Antibody Fv designs against a Paraclostridium phosphoesterase

The binder covered a surface built mostly from strands and loops in the C-terminal half of a Paraclostridium phosphoesterase, where hydrophobic side chains lay among charged groups and accessible backbone. Effects on binding were inferred from computed models of the complex, so neither structures nor outcomes were measured.

Target sequence: MQKEGVNVKIGLISDTHSMIRKEVLNHFEGCDLIIHAGDVGSMEVIEELRKISDVKFIKGNCDKKAEFESIREDILIQFDSIKIYVVHDIKSIEKNLNKIGVDIVIYGHSHKSENYIKDNILYINPGSAGPKRFKLPTTIAILNITKDKDAEINLIEL

Starting Fv: VH: DVQLVESGGGLVQPGGSRKLSCSASGFQFYLYSFHWVRQAPEKGLEWVAYIKVQEGEKYYADTVKGRFTISRDDPKNTLFLQMTSLRSEDTAMYYCVRVNDLFPSSLNMFWGQGTTLTVSS VL: DIVMTQATSSVPVTPGESVSISCRSSKSLLDDEGINQLYWFLQRPGQSPQLLIYRASNRASGVPDRFSGSGSGTAFTLTISRLEAEDVGVYYCMQSLEFPITFGAGTKLELK

Modelled complex:
């Protein structure tokens, strides 16, 4: 019998810079939500992702075109009992995330995939899914959260 | 499936040393914190030590402080308890316990099957 | 240190009955988010402890709905409705509000 520990599947993507690969769409099949952590490049990226799932996104430091003017630089997503904060550059965080009750921070900017825990907050950068830069791999991530609030993070190299 | 398998117990003389291991599978070890909990024969549960996820903060029961060291090897999915200056009072079944400190509102605990340490002359 | 008290050490039981087990703490177990850091475990004979209830009232995955937890602050209750023979063993409460982590002494349920 199938395991029932996975309640939600979230696709994590950042720093696309106007590029969206078919492989990304394939990997995000079945996601309940896709989060884009900024430096989108063009709204066509969001439109392609929306073919798969609902998309929450922010603008990054490179998203200066008029189409991004009304897009926020950060968002807070409530997901059952879990709060997810999305910001492009973690150095720009001015809020006290622990007082707000943030559990997960999704970010981008550095183009380096990583995850770590600091002050009981899980930080996840899915890396860059845009044009390859120097020797950095191009990546996305899948975050699975079970009904018991266990987390699983899978980094996918494109 | 989540699995925690303790090993390294057995018979040891008072004053001796022993290192317990807890091998983990079925989950991403580096995202979790762990306790060691022990149970003397026909007695209740006693907390021994804790190691925090990734940052390595460690806490010990007063009865073991200075003698026991908890540690983790995240790449190898293994938790350890190094024990020295063992006493007959340390005789117990030792359990490895996984906890999820990442989401404080949903702390779930999984217990291993235990490994028995006997400190006897 | 937070002292956890289970006043009853043993309860003889009969399958089908409802049973309640009490646990008291020497200090409120409410954390700064208003969540009770109180846990219930069952240790069946010859087995390791099994989590039943977390944060006072939430049933762990795979635990039958005949188990329920209630209470807040310093007084907590585990209730087993329509007890089954497999429910015998020792029940422990535990607090995880602060170090050192402490357990109650246990309440043994055994068939009459």
């Amino acid at each position: 019998m199938q395991k029932e520990g996975v309640n939600v599947k979230i696709g994590l993507i950042s720093d696309t810079h106007s590029m969206i690969r078919k492989e990304v769409l394939n990997h995000f099949e079945g996601c309940d939500l896709i989060i884009h952590a900024g430096d989108v490049g063009s709204m066509e990226v969001i439109e392609e992702l929306r073919k798969i799932s609902d998309v929450k996104f922010i603008k990054g430091n490179c998203d200066k075109k008029a189409e991004f003017e009304s897009i926020r630089e950060d968002i807070l997503i409530q997901f059952d009992s879990i709060k997810i904060y999305v910001v492009h550059d973690i150095k720009s965080i001015e809020k006290n995330l622990n007082k707000i009750g943030v559990d997960i921070v999704i970010y981008g900017h550095s183009h380096k995939s990583e995850n770590y825990i600091k002050d009981n907050i899980l930080y996840i950068n899915p890396g860059s899914a845009g044009p390859k830069r120097f020797k950095l791999p191009t990546t996305i991530a899948i975050l699975n959260i079970t009904k018991d609030k266990d987390a699983e993070i899978n980094l996918i190299e494109l | 499936d989540v699995q925690l398998v303790e090993s390294g117990g057995g018979l040891v003389q008072p004053g001796g040393s022993r290192k317990l291991s807890c091998s983990a599978s079925g989950f991403q070890f580096y995202l979790y914190s762990f306790h060691w909990v022990r149970q003397a024969p026909e007695k209740g549960l006693e907390w021994v030590a804790y190691i925090k996820v990734q940052e390595g903060e460690k806490y010990y029961a007063d009865t073991v402080k200075g003698r026991f060291t908890i540690s983790r090897d995240d790449p190898k999915n293994t938790l350890f308890l190094q024990m020295t200056s063992l006493r007959s009072e340390d005789t117990a079944m030792y359990y490895c316990v996984r906890v999820n400190d990442l989401f404080p509102s949903s702390l779930n605990m999984f217990w291993g099957q235990g490994t028995t340490l006997t400190v006897s002359s | 240190d937070i002292v956890m008290t289970q006043a009853t050490s043993s309860v003889p039981v009969t399958p089908g009955e409802s049973v309640s087990i009490s646990c008291r703490s020497s200090k409120s177990l409410l954390d700064d988010e208003g969540i009770n850091q109180l846990y219930w475990f069952l240790q069946r004979p010859g087995q390791s402890p099994q989590l039943l209830i977390y944060r006072a009232s939430n049933r762990a995955s795979g635990v039958p709905d005949r188990f329920s937890g209630s209470g807040s602050g310093t007084a907590f209750t585990l209730t087993i409705s329509r007890l089954e023979a497999e429910d015998v063993g020792v029940y422990y409460c535990m607090q995880s509000l602060e170090f050192p982590i402490t357990f109650g002494a246990g309440t043994k349920l055994e068939l009459k």

Binder residues carry the prefix H: (heavy chain) or L: (light chain), and target residues have none. Numbering is sequential along each chain and follows no antibody scheme.

At the start, CDR-H1 lay against Asn115, Asp150, Glu152 and Ile153, and CDR-H2 against Ile117 and Asn120. CDR-H3 reached Ile82, Asp103, Ile104 and the stretch from Lys149 to Ala151. Each mutant was built on, and compared with, the incumbent, the best design up to that point.

Mutant 1. For H:Y32E, H:N100F, H:F103Y and H:P104E together, predicted binding was far lower. No reliable pose emerged. In the incumbent, H:Tyr32 had rested on Asp150, H:Asn100 had hydrogen-bonded to the Lys149 backbone, and H:Phe103 had nestled against Ile82, Ile104 and their neighbours. The new glutamates may have been repelled by Asp150 and Asp103, but no single mutation could be blamed.

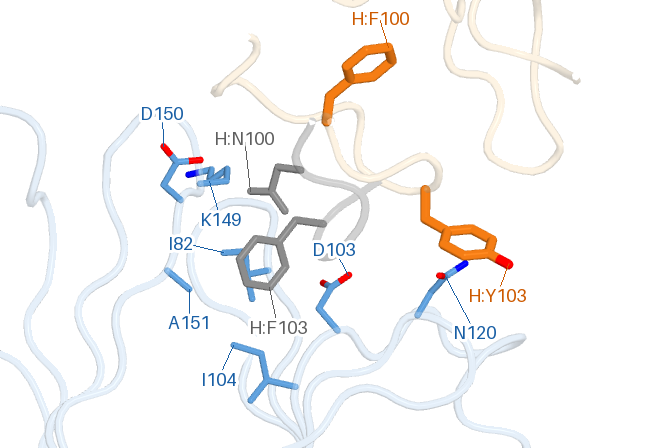
H:F103Y and H:N100F laid onto the incumbent's pose near Ile82, Ile104 and Lys149, with old side chains gray, new ones orange and target residues blue. These views use one predicted model apiece and draw its polar contacts as dashes; the text follows the consensus of the predictions, so the two can differ.

Mutant 2. With H:L31I, the binder was expected to bind far less tightly. H:Leu31 in CDR-H1 had leaned on Ile153, and its isomer left the complex without a dependable model. Isoleucine is similarly hydrophobic but branches closer to the backbone, so side-chain shape probably mattered here.

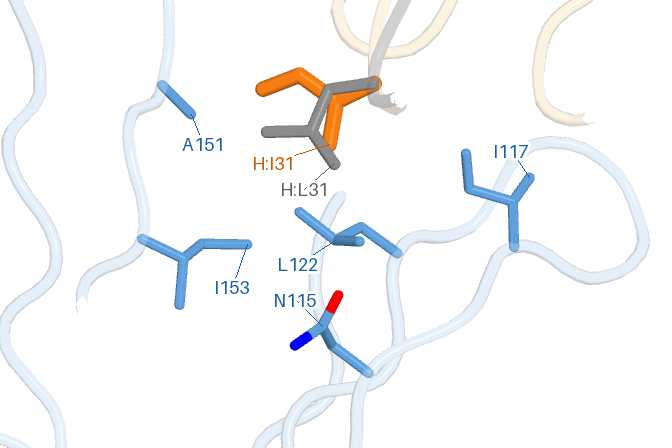
H:L31I near Asn115, Ile117 and Ile153.

Mutant 3. H:P104R was a predicted gain for binding. The CDR-H3 proline had only grazed Asp103, whereas arginine formed a salt bridge with it and lay against Gly101. A long, positive side chain appeared to suit this acidic loop. The mutant became the incumbent.

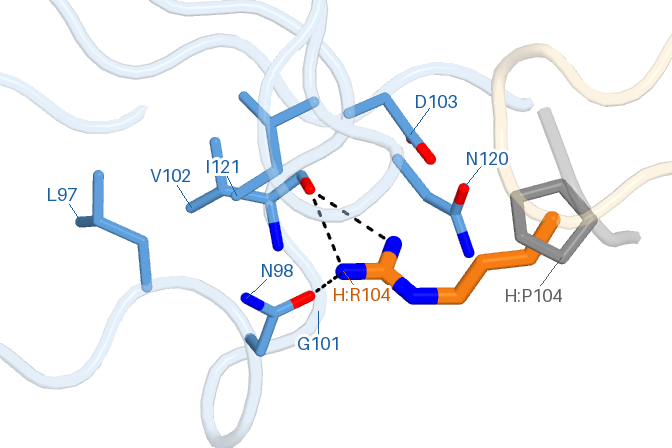
H:P104R near Asn98, Gly101 and Asp103.

Mutant 4. For H:V53Y, computed binding held about steady. Tyrosine kept this CDR-H2 position's contact with Ile117 and added a hydrogen bond to Asn120, while H:Leu107 settled against Lys149. The added contacts brought no evident benefit, and the valine stayed.

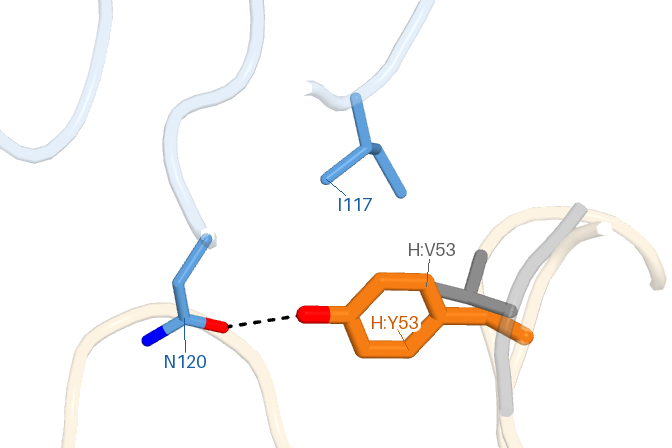
H:V53Y beside Ile117 and Asn120.

Mutant 5. With H:Y32H, H:L102Y, H:F103W and L:Y54H, the binder was expected to bind about as tightly. H:Tyr102 kept the leucine's contact with Ile117, reached Leu122 and hydrogen-bonded to the Ala151 backbone. H:Trp103 covered much of the phenylalanine's site and extended to Ile82, Ile145 and Asp150. H:His32 only brushed the target, as the tyrosine had, and framework position L:54 stayed clear. Larger aromatics seemed to fit in CDR-H3, but none of these mutations was kept.

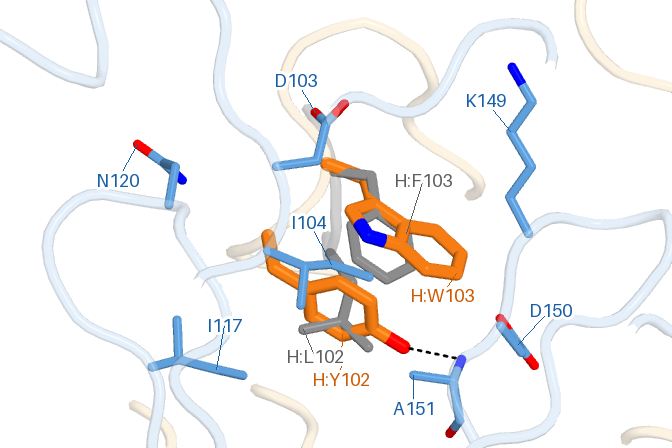
H:F103W and H:L102Y among Ile104, Ile117, Lys149 and Ala151.

Mutant 6. H:L31I with H:R104Y was a large predicted loss for binding. The model gave no trustworthy pose. Tyrosine could not reproduce the arginine's salt bridge to Asp103, but H:L31I had been similarly disruptive alone, so the tyrosine's own effect remained unknown.

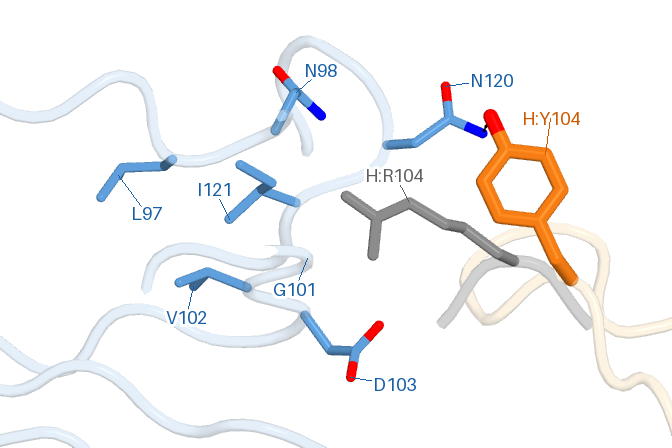
H:R104Y near Asn98, Gly101 and Asp103.

Mutant 7. For H:R98Y, H:N100E, H:D101N and H:R104W, all in CDR-H3, predicted binding fell sharply. The Fv could not be placed with confidence. The set removed the arginines paired with Asp150 and Asp103, and put an acid where H:Asn100 had hydrogen-bonded to Asp150 and the Lys149 backbone. H:Asp101 had only skimmed Asn120. Poorer charge complementarity was a plausible cause.

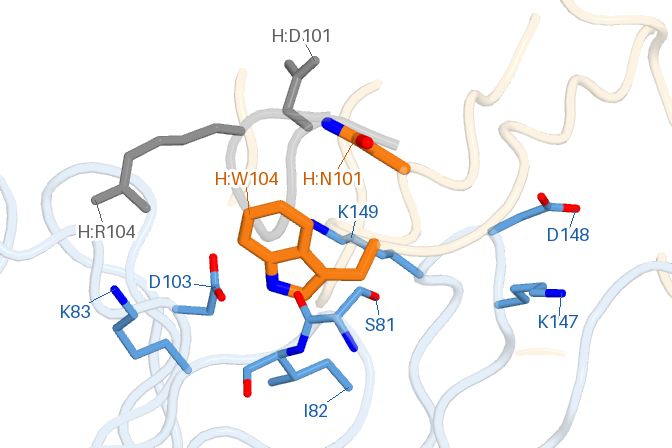
H:R104W and H:D101N laid onto the incumbent's pose, with Asp103, Asp148 and Lys149 among the target residues drawn.

Mutant 8. With H:Q54W, H:N100Y, H:L107H and L:Y54K, much weaker binding was expected. H:Trp54 lay against Tyr116 and Ile117 but lacked the glutamine's hydrogen bond to the Ile117 backbone. H:Tyr100 gave up the asparagine's bonds to Lys149 and Asp150, instead resting on Asp150 and bonding to the Ala151 backbone. H:His107 made no lasting contact, and L:Lys54 just reached Asp148. The bulky rings may have fitted less well than the amides, though their effects were not separated.

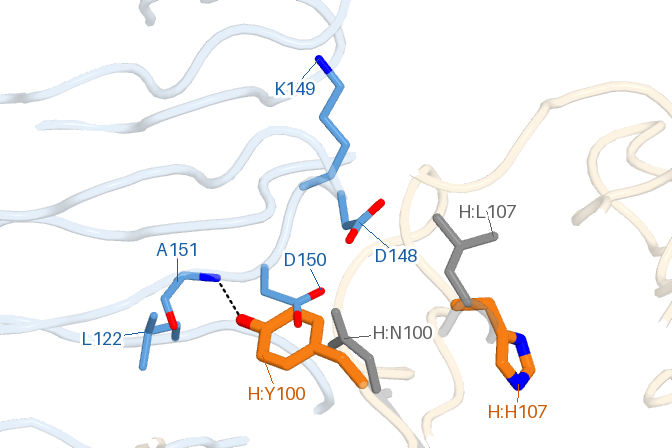
H:N100Y and H:L107H near Lys149, Asp150 and Ala151.

Mutant 9. H:D101T with H:N108S was a gain for binding in the prediction. Both CDR-H3 positions actually lost contact: H:Thr101 no longer brushed Asn120, and H:Ser108 gave up the asparagine's bond to Asp150 and barely reached Asp148. Elsewhere, hydrogen bonds appeared from H:Tyr32 to the Ala151 backbone, from the H:Arg104 backbone to Asp103, and from H:Ser105 to Ser81. The pair may have let the loop seat better, and both were carried forward.

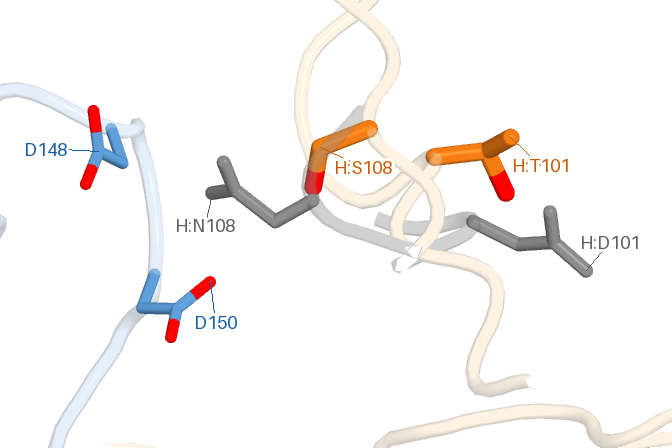
H:N108S and H:D101T with Asp148 and Asp150.

Mutant 10. For H:Y32W and H:R98K, modelled binding was much lower. H:Lys98 preserved the salt bridge to Asp150. H:Trp32 lay on Asp150 and Ala151 and hydrogen-bonded to the aspartate, in place of the tyrosine's bond to the Ala151 backbone. H:Leu102 also gained packing from Asn120 to Leu122. The lost backbone bond may have contributed, but the contacts did not explain so large a drop.

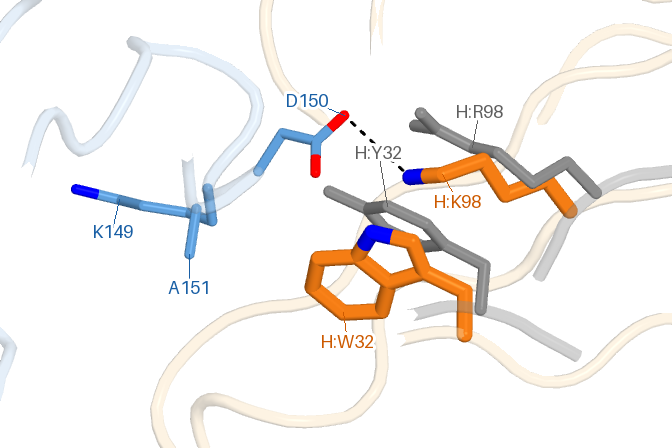
H:Y32W and H:R98K beside Lys149, Asp150 and Ala151.

Mutant 11. With H:Y32F, the binder was expected to bind less tightly. The ring rested on Asp150, but without the hydroxyl the bond to the Ala151 backbone was gone, as was the H:Arg104 backbone bond to Asp103. New contacts from H:Phe103 to Ala151 and H:Ser108 to Asp150 did not compensate. The hydroxyl apparently mattered in this incumbent, although histidine had been tolerated in mutant 5, before that bond formed.

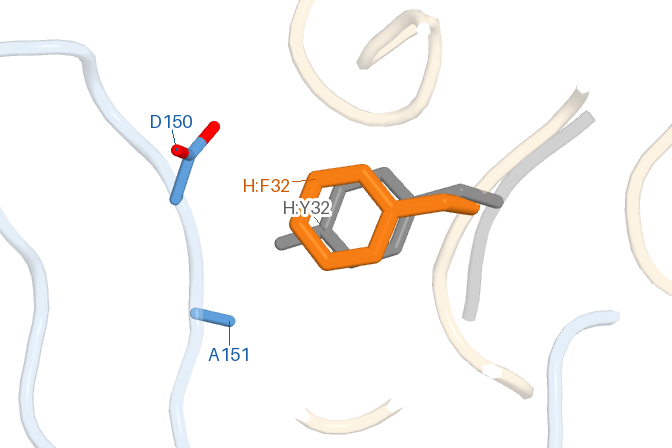
H:Y32F beside Asp150 and Ala151.

Mutant 12. H:Y30E was a large computed loss for binding. The CDR-H1 tyrosine had both lain against Asn115 and hydrogen-bonded to it. Glutamate held no stable contact, and H:Gln28 lost its packing against Glu152. A negative charge may have been unwelcome near this acidic stretch.

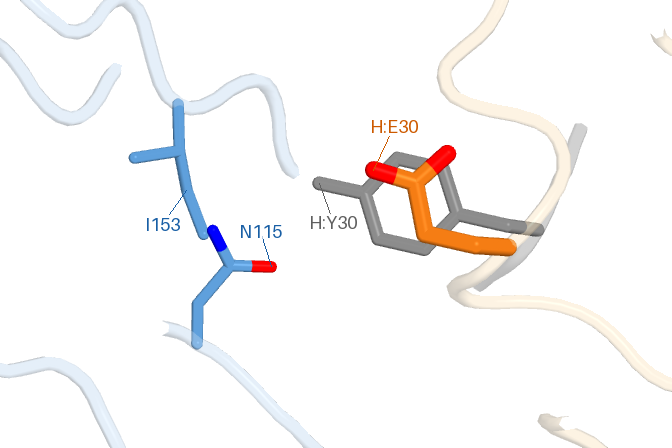
H:Y30E near Asn115 and Ile153.

Mutant 13. For H:F27P, H:L31A, H:F103H and H:R104K, predicted binding dropped steeply. No credible pose was found. H:Phe27 had only grazed Asp150, but alanine shortened the side chain that met Ile153, and histidine put a polar ring against Ile82, Ile104 and Ile145. Lysine kept the charge of H:Arg104, which by then bonded to Asn98 and the Val102 backbone. Reduced hydrophobic packing was a possible cause.

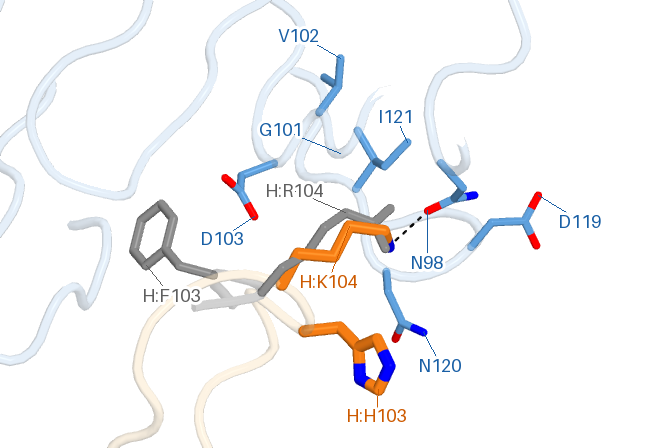
H:R104K and H:F103H with Asn98, Gly101, Val102 and Asp103.

Mutant 14. With H:R98H and H:S105I, the binder was expected to bind far more weakly. Its placement became uncertain. Histidine, shorter and mostly uncharged, was unlikely to sustain the salt bridge to Asp150, and an isoleucine side chain could not replace the serine's hydrogen bond to Ser81. Either change could have been responsible.

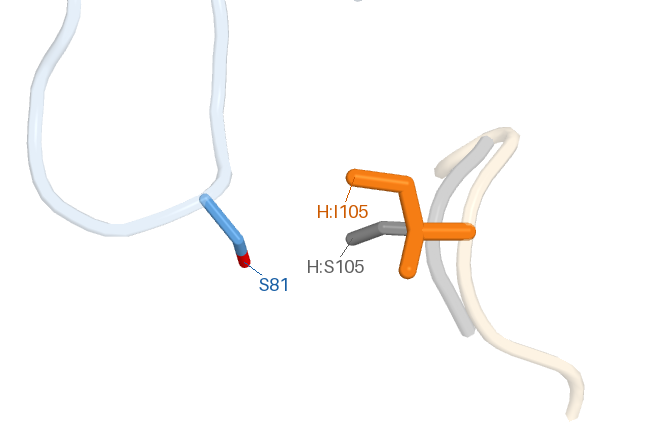
H:S105I beside Ser81.

Mutant 15. H:Y30H, H:V53P, H:L107F and L:I101V together were a predicted gain for binding. H:His30 retained the hydrogen bond to Asn115 without the tyrosine's packing, and H:Pro53 kept the contact with Ile117. Neither H:Phe107 nor L:Val101, in CDR-L3, held on to the target. H:Arg104 added a bond to the Gly101 backbone. The effect may have come indirectly through loop shape, with no one mutation identifiable as the cause, and all were adopted.

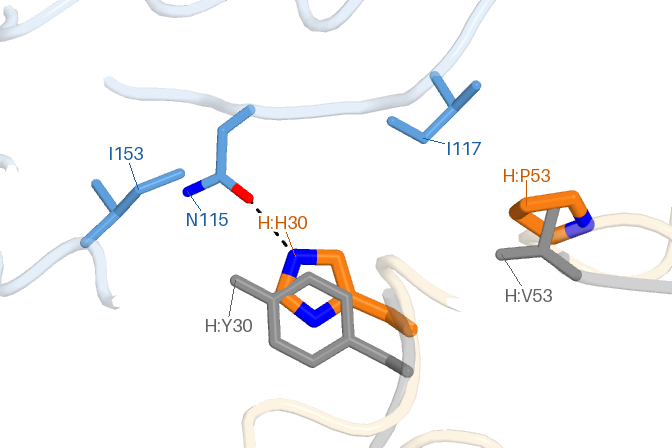
H:Y30H and H:V53P near Asn115, Ile117 and Ile153.

Mutant 16. For H:Q54L and H:R104K, predicted binding was essentially unchanged. Leucine lost the glutamine's packing on Tyr116 and its bond to the Ile117 backbone. Lysine kept most of the arginine's contacts, trading the bond to the Gly101 backbone for one to the Asn120 backbone. It seemed a workable substitute, but the incumbent was retained.

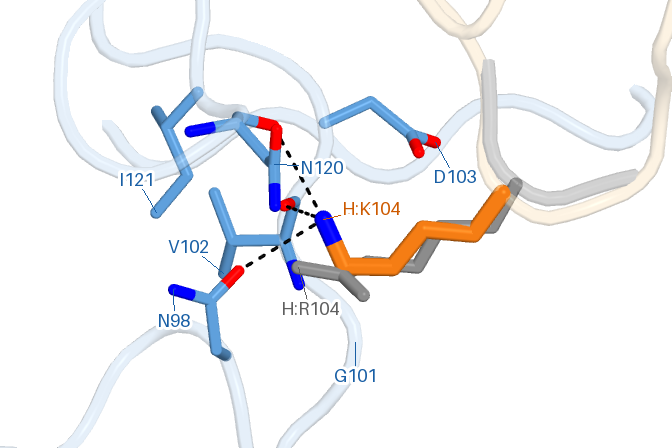
H:R104K among Asn98, Gly101, Val102, Asp103 and Asn120.

The best design overall was mutant 15, which carried H:Y30H, H:V53P, H:D101T, H:P104R, H:L107F, H:N108S and L:I101V. Its interface was modelled with confidence, and its predicted binding was far stronger than that of the starting Fv.

Final Fv: VH: DVQLVESGGGLVQPGGSRKLSCSASGFQFHLYSFHWVRQAPEKGLEWVAYIKPQEGEKYYADTVKGRFTISRDDPKNTLFLQMTSLRSEDTAMYYCVRVNTLFRSSFSMFWGQGTTLTVSS VL: DIVMTQATSSVPVTPGESVSISCRSSKSLLDDEGINQLYWFLQRPGQSPQLLIYRASNRASGVPDRFSGSGSGTAFTLTISRLEAEDVGVYYCMQSLEFPVTFGAGTKLELK

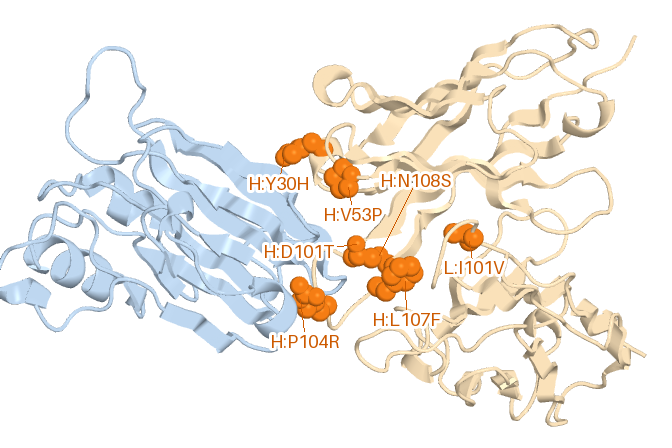
The final complex, with the target pale blue, the binder pale orange and side chains that differ from the start as orange spheres.

The predictions favored an interface carried almost entirely by the heavy chain. They favored a long, positive side chain at H:104, where arginine ended up hydrogen-bonding to Asn98 and the loop from Gly101 to Asp103, and a large hydrophobic ring at H:103 against Ile82, Ile104 and Ile145. The stretch from Lys149 to Ala151 was best met by H:Arg98, H:Asn100 and the hydroxyl of H:Tyr32, although only the last was tested alone. CDR-H1 did best with leucine at H:31 and a hydrogen-bonding ring at H:30 facing Asn115. H:Gln28 on Ile153 and H:Ser105 on Ser81 added further hydrogen bonds, while H:53 accepted varied side chains against Ile117.

The clearest things to avoid were isoleucine at H:31, glutamate at H:30 and phenylalanine at H:32. Every combination that replaced H:Arg98 or H:Asn100, or put an aromatic at H:104, also had much weaker predicted binding. Additional contacts alone did not reliably improve a design.